The target was a DUF4367 domain-containing protein from Cyanobacteriota, and the sequence used may be a single domain of it. Its binding site was a mostly nonpolar stretch of β-strands with a few polar side chains, bordered by loops that mixed charged and hydrophobic residues.

Target sequence: MAGNQLLKLGLIGLGMGNIVAGMPALAAPAPVFEPMIDELATSKFEIRLPTSIPADVELYPFSRPIHPGIHILTVGTTPECSGERCLAFNIVTIPEPNTWPTPEENRLTPLTPIVLGNGIQGYTAEARGFASVEWMQDGTLYILNYSTELLSFEDAIAMATSMAIEPPVSESQ

Starting design, a 78-residue minibinder: MKKKRTIWIFMLSHDGGLFLPAIFFDDDGKVHFVQGVTNSLDDYLDHLYDKFGLEVDVTEEQLLAEDDFFKEFIVDVN

Folding the sequences together gives this model.
Amino acid sequence: MAGNQLLKLGLIGLGMGNIVAGMPALAAPAPVFEPMIDELATSKFEIRLPTSIPADVELYPFSRPIHPGIHILTVGTTPECSGERCLAFNIVTIPEPNTWPTPEENRLTPLTPIVLGNGIQGYTAEARGFASVEWMQDGTLYILNYSTELLSFEDAIAMATSMAIEPPVSESQ
Amino acid sequence: MKKKRTIWIFMLSHDGGLFLPAIFFDDDGKVHFVQGVTNSLDDYLDHLYDKFGLEVDVTEEQLLAEDDFFKEFIVDVN
């Protein structure tokens, strides 16, 4: 019966009494982050994670608290990525930065204005082999630094946009 | 006597490009993140001095040591 199959397909999406009232359509962080979600959710930082990572290699995230005022999540291409040649990307989270963006007269690297897919104003910078996408959201500066060998600019924008659209990990747990 | 400040610097090098994020805190406790996407270490160190007064006297060898991503340095402030 066609209604029975339609009921099965729709039941998960329509079956809850609170579908309208309080069931936001949260996209989960990329699966690679799952082992560290609890750690990130309880940190004092408003950590945002991409919902997918369109790299064709196996990835290994690790979080190293370097300083109480800044969080850096590093994603490497090897399990023990401690060197420079294995970086895929990192995510820097800076609550209440002193100044952003750096004024034009003070810039070492030119910043190119961009708009994320959700309309947030940001900036990008590029050198050989590396690029960054940075934006501010709710008083927190986010910087996605990535290997241009592994991720395209379009990939980085999609990742940053998903980070900006989804709530911080602490709010989704 | 010159004031001291701690700065944390990471360097990744590939195909002549440098990725050089640095972190320090000012006298008010506000964090500064200096984005270091550049092609020249010397220009980056000059920038830290010119804009923040940080006398960072480090070499690529010190920054490329394999024992940590971020290296901690205590530097003079001008």
């Amino acid at each position: 019966m066609a209604g029975n199959q339609l009921l099965k397909l729709g039941l998960i999406g329509l079956g809850m009494g609170n579908i309208v009232a309080g069931m936001p359509a949260l996209a989960a962080p990329a699966p690679v982050f799952e082992p560290m979600i609890d750690e990130l959710a309880t940190s004092k930082f408003e950590i945002r994670l991409p919902t997918s990572i369109p790299a064709d290699v196996e990835l290994y995230p690790f979080s190293r608290p370097i300083h109480p005022g800044i969080h850096i999540l590093t994603v490497g291409t090897t399990p023990e990525c401690s060197g420079e040649r294995c970086l895929a990307f990192n995510i820097v989270t800076i609550p209440e930065p002193n100044t952003w963006p750096t004024p034009e007269e003070n810039r070492l690297t030119p910043l190119t204005p961009i708009v994320l897919g959700n309309g947030i104003q940001g900036y990008t910078a590029e050198a050989r082999g590396f690029a960054s996408v940075e934006w501010m959201q709710d008083g927190t500066l986010y910087i996605l630094n990535y290997s241009t060998e592994l991720l395209s600019f379009e990939d980085a924008i999609a990742m940053a946009t998903s980070m900006a659209i989804e709530p911080p990990v602490s709010e989704s747990q | 006597m010159k004031k001291k400040r701690t700065i944390w610097i990471f360097m990744l090098s590939h195909d002549g490009g440098l990725f050089l994020p640095a972190i320090f805190f000012d006298d008010d406790g506000k964090v500064h993140f200096v984005q270091g996407v550049t092609n020249s270490l010397d220009d980056y160190l000059d920038h830290l001095y010119d804009k923040f007064g940080l006398e960072v006297d480090v070499t690529e060898e010190q920054l490329l040591a394999e024992d940590d991503f971020f290296k901690e340095f205590i530097v003079d402030v001008n």

The binder met this site with three strands, a helix and several loops. All structures were modelled, and every statement about binding is a prediction drawn from those models, not a measurement. Each mutant was made from and compared with the baseline, the best design up to that point.

## Mutant 1: L12F and L18Q

Binder Leu12, in the first strand, rested against target Glu84, Leu87 and Phe130, while Leu18, in the second, only grazed target Ala127 and Phe130. The L12F/L18Q mutant was predicted to bind about as strongly as the baseline and was not kept. Phe12 retained the two hydrophobic partners, and Gln18 made no lasting contact, suggesting that Leu18 had contributed little.

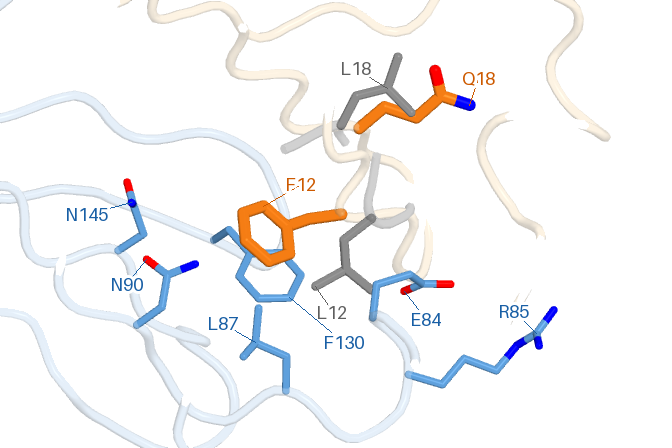
L12F and L18Q near target Glu84, Leu87 and Phe130, with old side chains in gray, new ones in orange and target residues in blue. Only one of the repeated predictions is pictured each time, with dashes for its possible hydrogen bonds; some don't hold up in repeat predictions, and the text doesn't count them.

## Mutant 2: V31I and D68T

Binder Val31, in the third strand, touched target Ile70, Ile94 and Pro97 and paired its backbone with that of Asn98. Binder loop residue Asp68 formed a salt bridge with target Arg64. V31I with D68T left an about equally good binder in the model, so the baseline stood. Ile31 kept the backbone pairing and touched target Gly69 and Ile94. Thr68 exchanged the salt bridge for contact with target Gly83 and Glu84, which may have compensated.

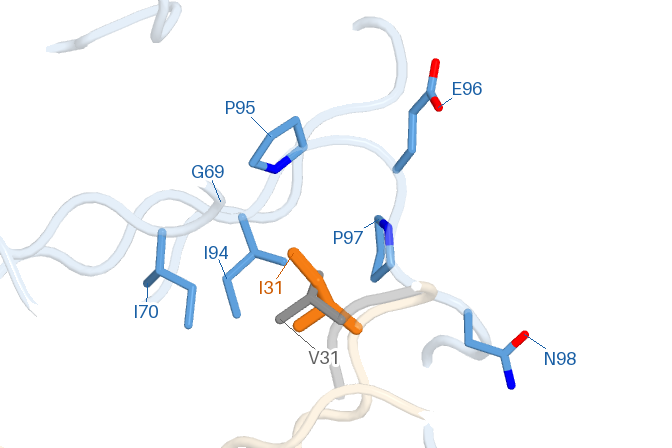
V31I among target Gly69, Ile70, Ile94, Pro97 and Asn98.

## Mutant 3: V31D

V31D put an acid in place of the binder valine that lay against target Ile70, Ile94 and Pro97. It was likely a setback for predicted binding and was dropped. The mutant could not be placed reliably on the target, so its contacts were unknown. Burying a carboxylate among nonpolar side chains would plausibly be costly.

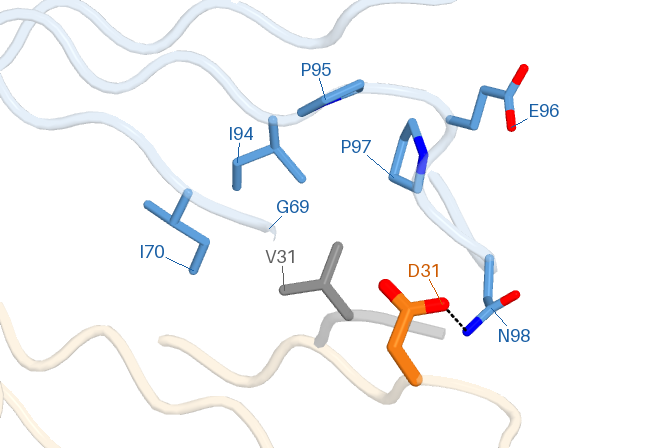
V31D with target Ile70, Ile94, Pro97 and Asn98.

## Mutant 4: H14K and Y44F

Binder His14, in the first strand, touched target Gly129 and hydrogen-bonded to Glu149, and Tyr44, in the binder's helix, leaned on target Leu108. Given H14K and Y44F, the model expected essentially unaltered binding, and neither was kept. Lys14 formed a salt bridge with Glu149 and touched target Phe130, while Phe44 stayed on Leu108. Each replacement appeared to do its predecessor's job.

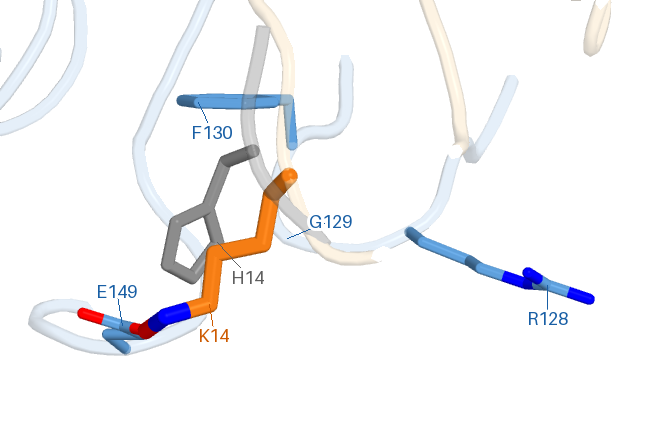
H14K beside target Gly129, Phe130 and Glu149.

## Mutant 5: I23T and Q35K

Binder Ile23, in the second strand, sat against target Ile70, and Gln35, in the third, brushed target Ser132, Glu134 and Asn145. With I23T and Q35K, the binder was predicted to bind about as strongly, and the baseline stayed. Lys35 gained a hydrogen bond to Ser132 and a salt bridge with Glu134, but Thr23 hardly reached Ile70. The polar gains may have offset lost packing. Among other shifts, binder Val31 added a backbone hydrogen bond with target Glu96.

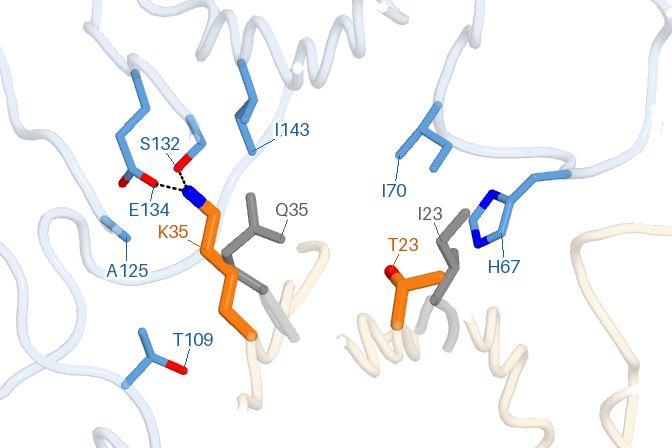
Q35K and I23T with target Ile70, Ser132 and Glu134.

## Mutant 6: V31A

V31A trimmed the binder side chain that touched target Ile70, Ile94 and Pro97. The mutant was predicted to bind more strongly and became the baseline. Ala31 gave up that packing but formed backbone hydrogen bonds with target Glu96 as well as Asn98, and binder Lys30 also reached Glu96. A small, uncharged side chain probably let the backbones fit together better. The added bond may not be the whole explanation, since mutant 5 had it too.

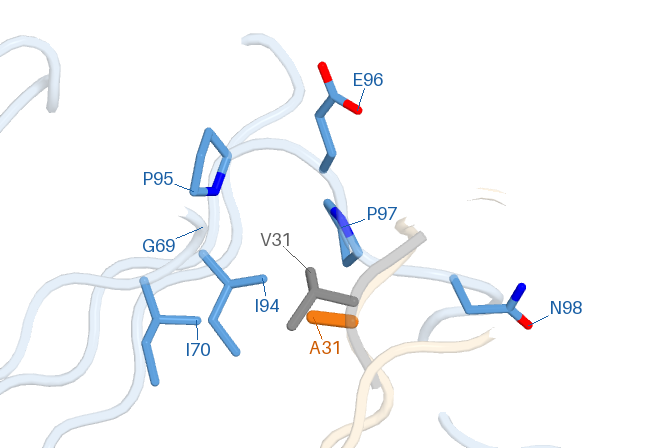
V31A alongside target Ile94, Glu96, Pro97 and Asn98.

## Mutant 7: A31R and E66K

Binder Ala31 paired with the backbone of target Glu96 and Asn98, and binder Glu66, in a loop, made a backbone hydrogen bond to target Ser82. A31R with E66K left a far weaker predicted binder and was discarded. Lys66 kept its bond, while Arg31 bonded to the backbone of target Pro95 and Glu96. The whole binder shifted, losing its Trp8 contact with target Ile66 and bringing its Asp15 near the like charge of target Glu149. The bulky arginine was the likelier cause, though neither mutation was tested alone.

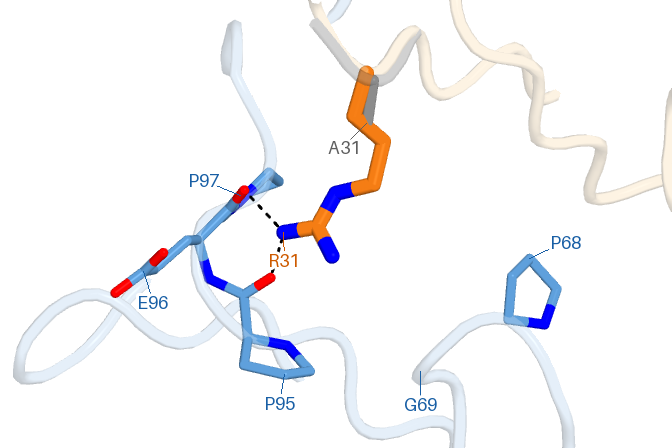
A31R near target Pro95, Glu96 and Pro97, with the old binder laid onto the new pose.

## Mutant 8: K51N

Lys51, in the binder's helix, hydrogen-bonded to the backbone of target Glu105 and touched Asn106. By prediction K51N was likely a wash, and it was not carried forward. Asn51 kept only the Asn106 contact, which suggested that the lysine's hydrogen bond was worth little.

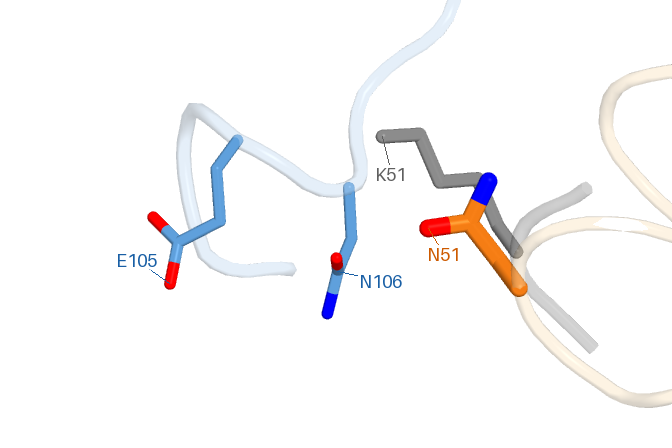
K51N next to target Glu105 and Asn106.

## Mutant 9: G36A and D43E

Binder Gly36, in the third strand, scarcely met target Leu108 and Thr109, and Asp43, in the binder's helix, had no consistent partner. Given G36A and D43E, the model expected improved binding, and both entered the baseline. Ala36 and Glu43 each settled against Leu108. The added methyl group and the longer side chain probably covered this loop leucine more fully, but their contributions could not be separated.

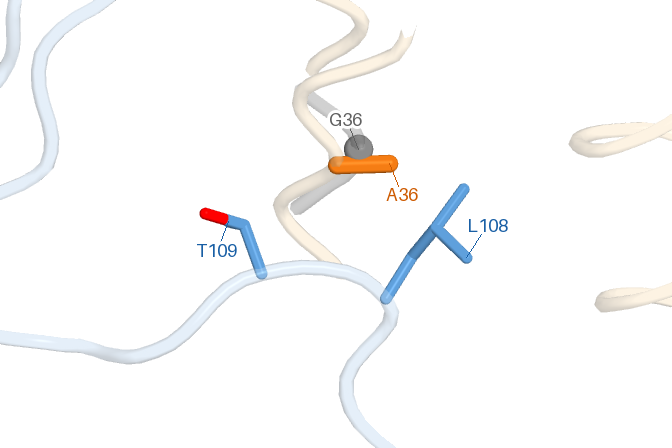
G36A beside target Leu108 and Thr109.

## Mutant 10: L12F

L12F, this time alone, replaced the binder leucine lying on target Glu84, Leu87 and Phe130. The mutated binder was expected to bind about as strongly, so Leu12 stayed. Phe12 touched target Glu84, Gly129 and Phe130, while binder His14 lost its contact with Phe130. As in mutant 1, the ring seemed to rearrange the packing without improving it.

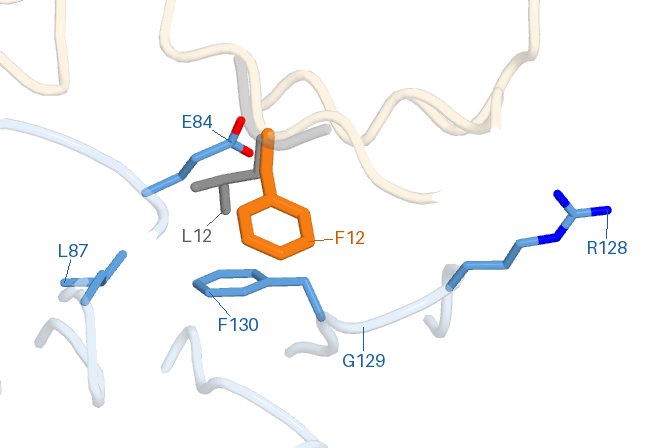
L12F among target Glu84, Leu87, Gly129 and Phe130.

## Mutant 11: H47T

His47, in the binder's helix, lay along target Asn106, Arg107 and Leu108 and hydrogen-bonded to the Asn106 backbone. The H47T mutant was predicted to bind less strongly than the baseline and was set aside. Thr47 reached only Leu108, and several contacts elsewhere lapsed, including that of binder Phe33 with target Ile94. Threonine is short and β-branched, and may have suited this helical position poorly.

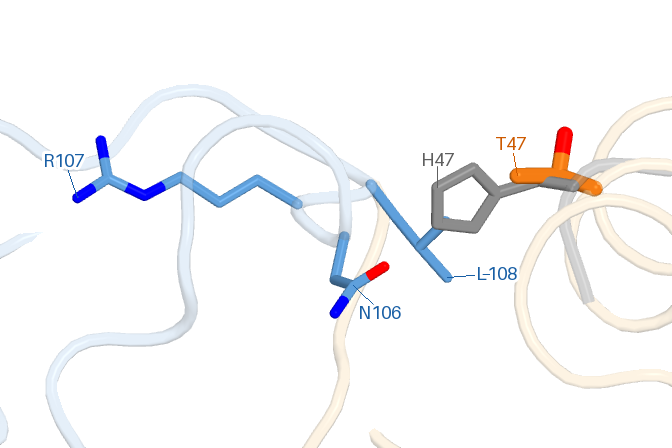
H47T with target Asn106, Arg107 and Leu108.

## Mutant 12: P21Q

Binder Pro21 sat in the second strand without regularly touching the target. P21Q left a stronger binder in the model and was adopted. Gln21 hydrogen-bonded to target Asn145, taking over from binder Gln35, and binder Phe10 also came against Asn145. Beyond the new bond, the gain may have come from removing proline, which lacks a backbone NH and fits poorly in a β-strand.

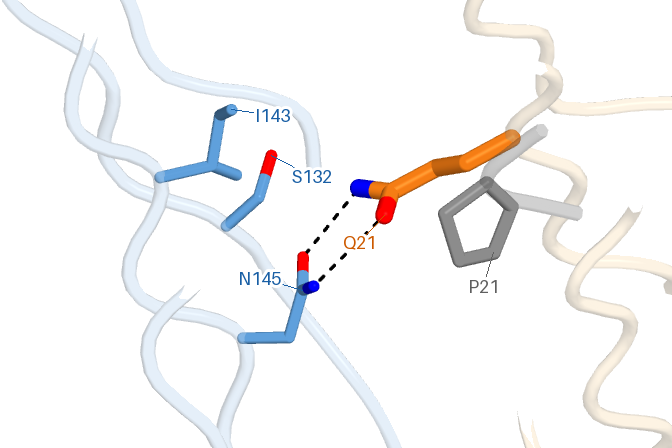
P21Q near target Ser132, Ile143 and Asn145.

## Mutant 13: F10M and G17V

Binder Phe10, in the first strand, touched target Leu87 and Asn145, whereas Gly17, in the second, had no stable contact. F10M with G17V was likely an improvement in predicted binding, and the pair joined the baseline. Met10 only skimmed target Asn90 and Asn145, Val17 lay against target Arg128, and binder Phe19 gained contact with target Ala125. Valine may have helped through its packing and its preference for strands, but no mutant isolated it.

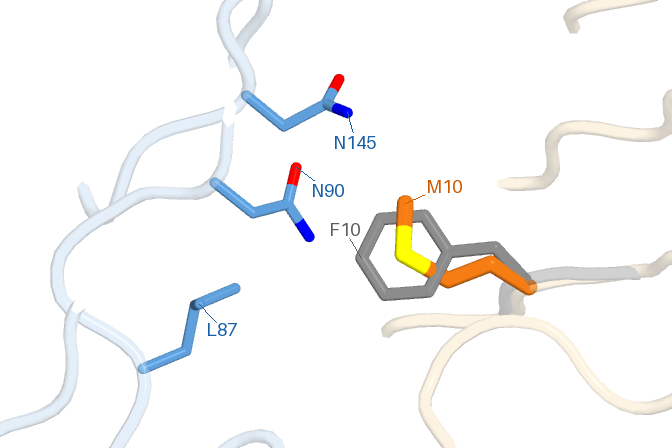
F10M with target Leu87, Asn90 and Asn145.

## Mutant 14: D15E and H47K

Binder loop residue Asp15 formed a salt bridge with target Arg128, and binder His47 spanned target Asn106 to Leu108. Given D15E and H47K, the model expected little change in binding, and the baseline was retained. Glu15 preserved the salt bridge. Lys47 touched only Leu108, as Thr47 had, so these contacts did not explain the difference from mutant 11. Lysine's greater length and better fit in a helix might.

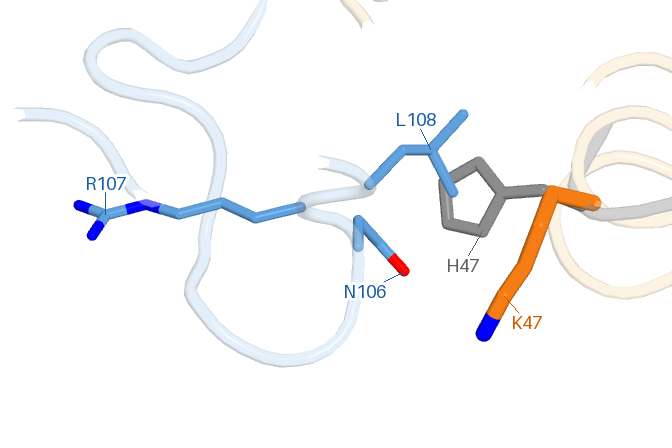
H47K beside target Asn106, Arg107 and Leu108.

## Mutant 15: W8Y and H47F

Binder Trp8, in the first strand, covered target Ile66, His67 and Ile70, while binder His47 lay on the target's Asn106 loop and bonded to its backbone. With W8Y and H47F, the binder was predicted to bind about as strongly, and neither was kept. Both new rings retained their predecessors' packing partners. Phe47 could not make the hydrogen bond, which again appeared dispensable.

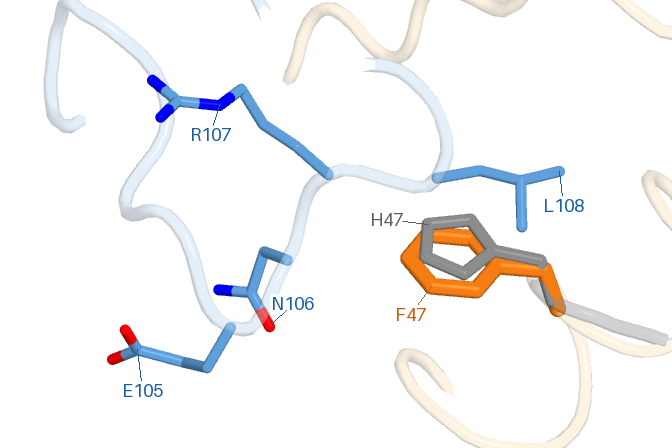
H47F with target Glu105, Asn106, Arg107 and Leu108.

## The best design and what the target favored

Mutant 13 ranked highest, carrying F10M, G17V, P21Q, V31A, G36A and D43E. It was predicted to bind far better than the starting design, and its interface was modelled with confidence.

Final sequence: MKKKRTIWIMMLSHDGVLFLQAIFFDDDGKAHFVQAVTNSLDEYLDHLYDKFGLEVDVTEEQLLAEDDFFKEFIVDVN

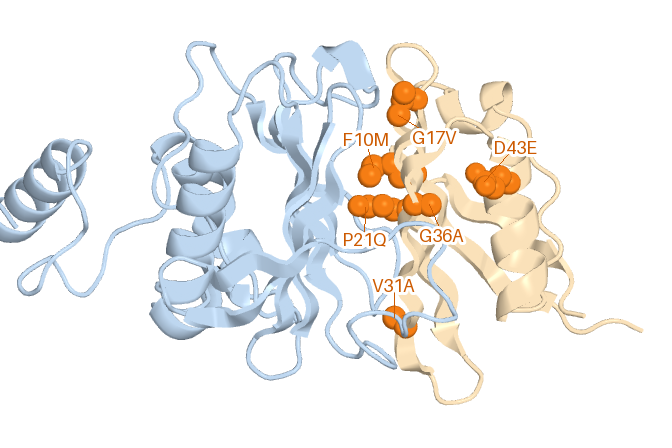
The final complex, with the target in pale blue, the binder in pale orange and the side chains that differ from the start as orange spheres.

The predictions favored a binder whose third strand paired with the backbone of target Glu96 and Asn98, with a small alanine at position 31, and whose Gln21 reached target Asn145. Single mutations supported both choices. Binder Ala36 and Glu43, around target Leu108, were favored only as a pair, as were binder Met10 and Val17, the latter against target Arg128.

Much of the modelled interface rested on hydrophobic binder side chains: an aromatic at position 8, leucine or phenylalanine at 12, and the untested phenylalanines at 19, 25, 33, 69 and 70. Around them, the models accommodated either acid at binder position 15 opposite target Arg128, histidine or lysine at 14 opposite target Glu149, and histidine, lysine or phenylalanine at 47. They argued against proline at 21, threonine at 47, and aspartate or, less certainly, arginine at 31.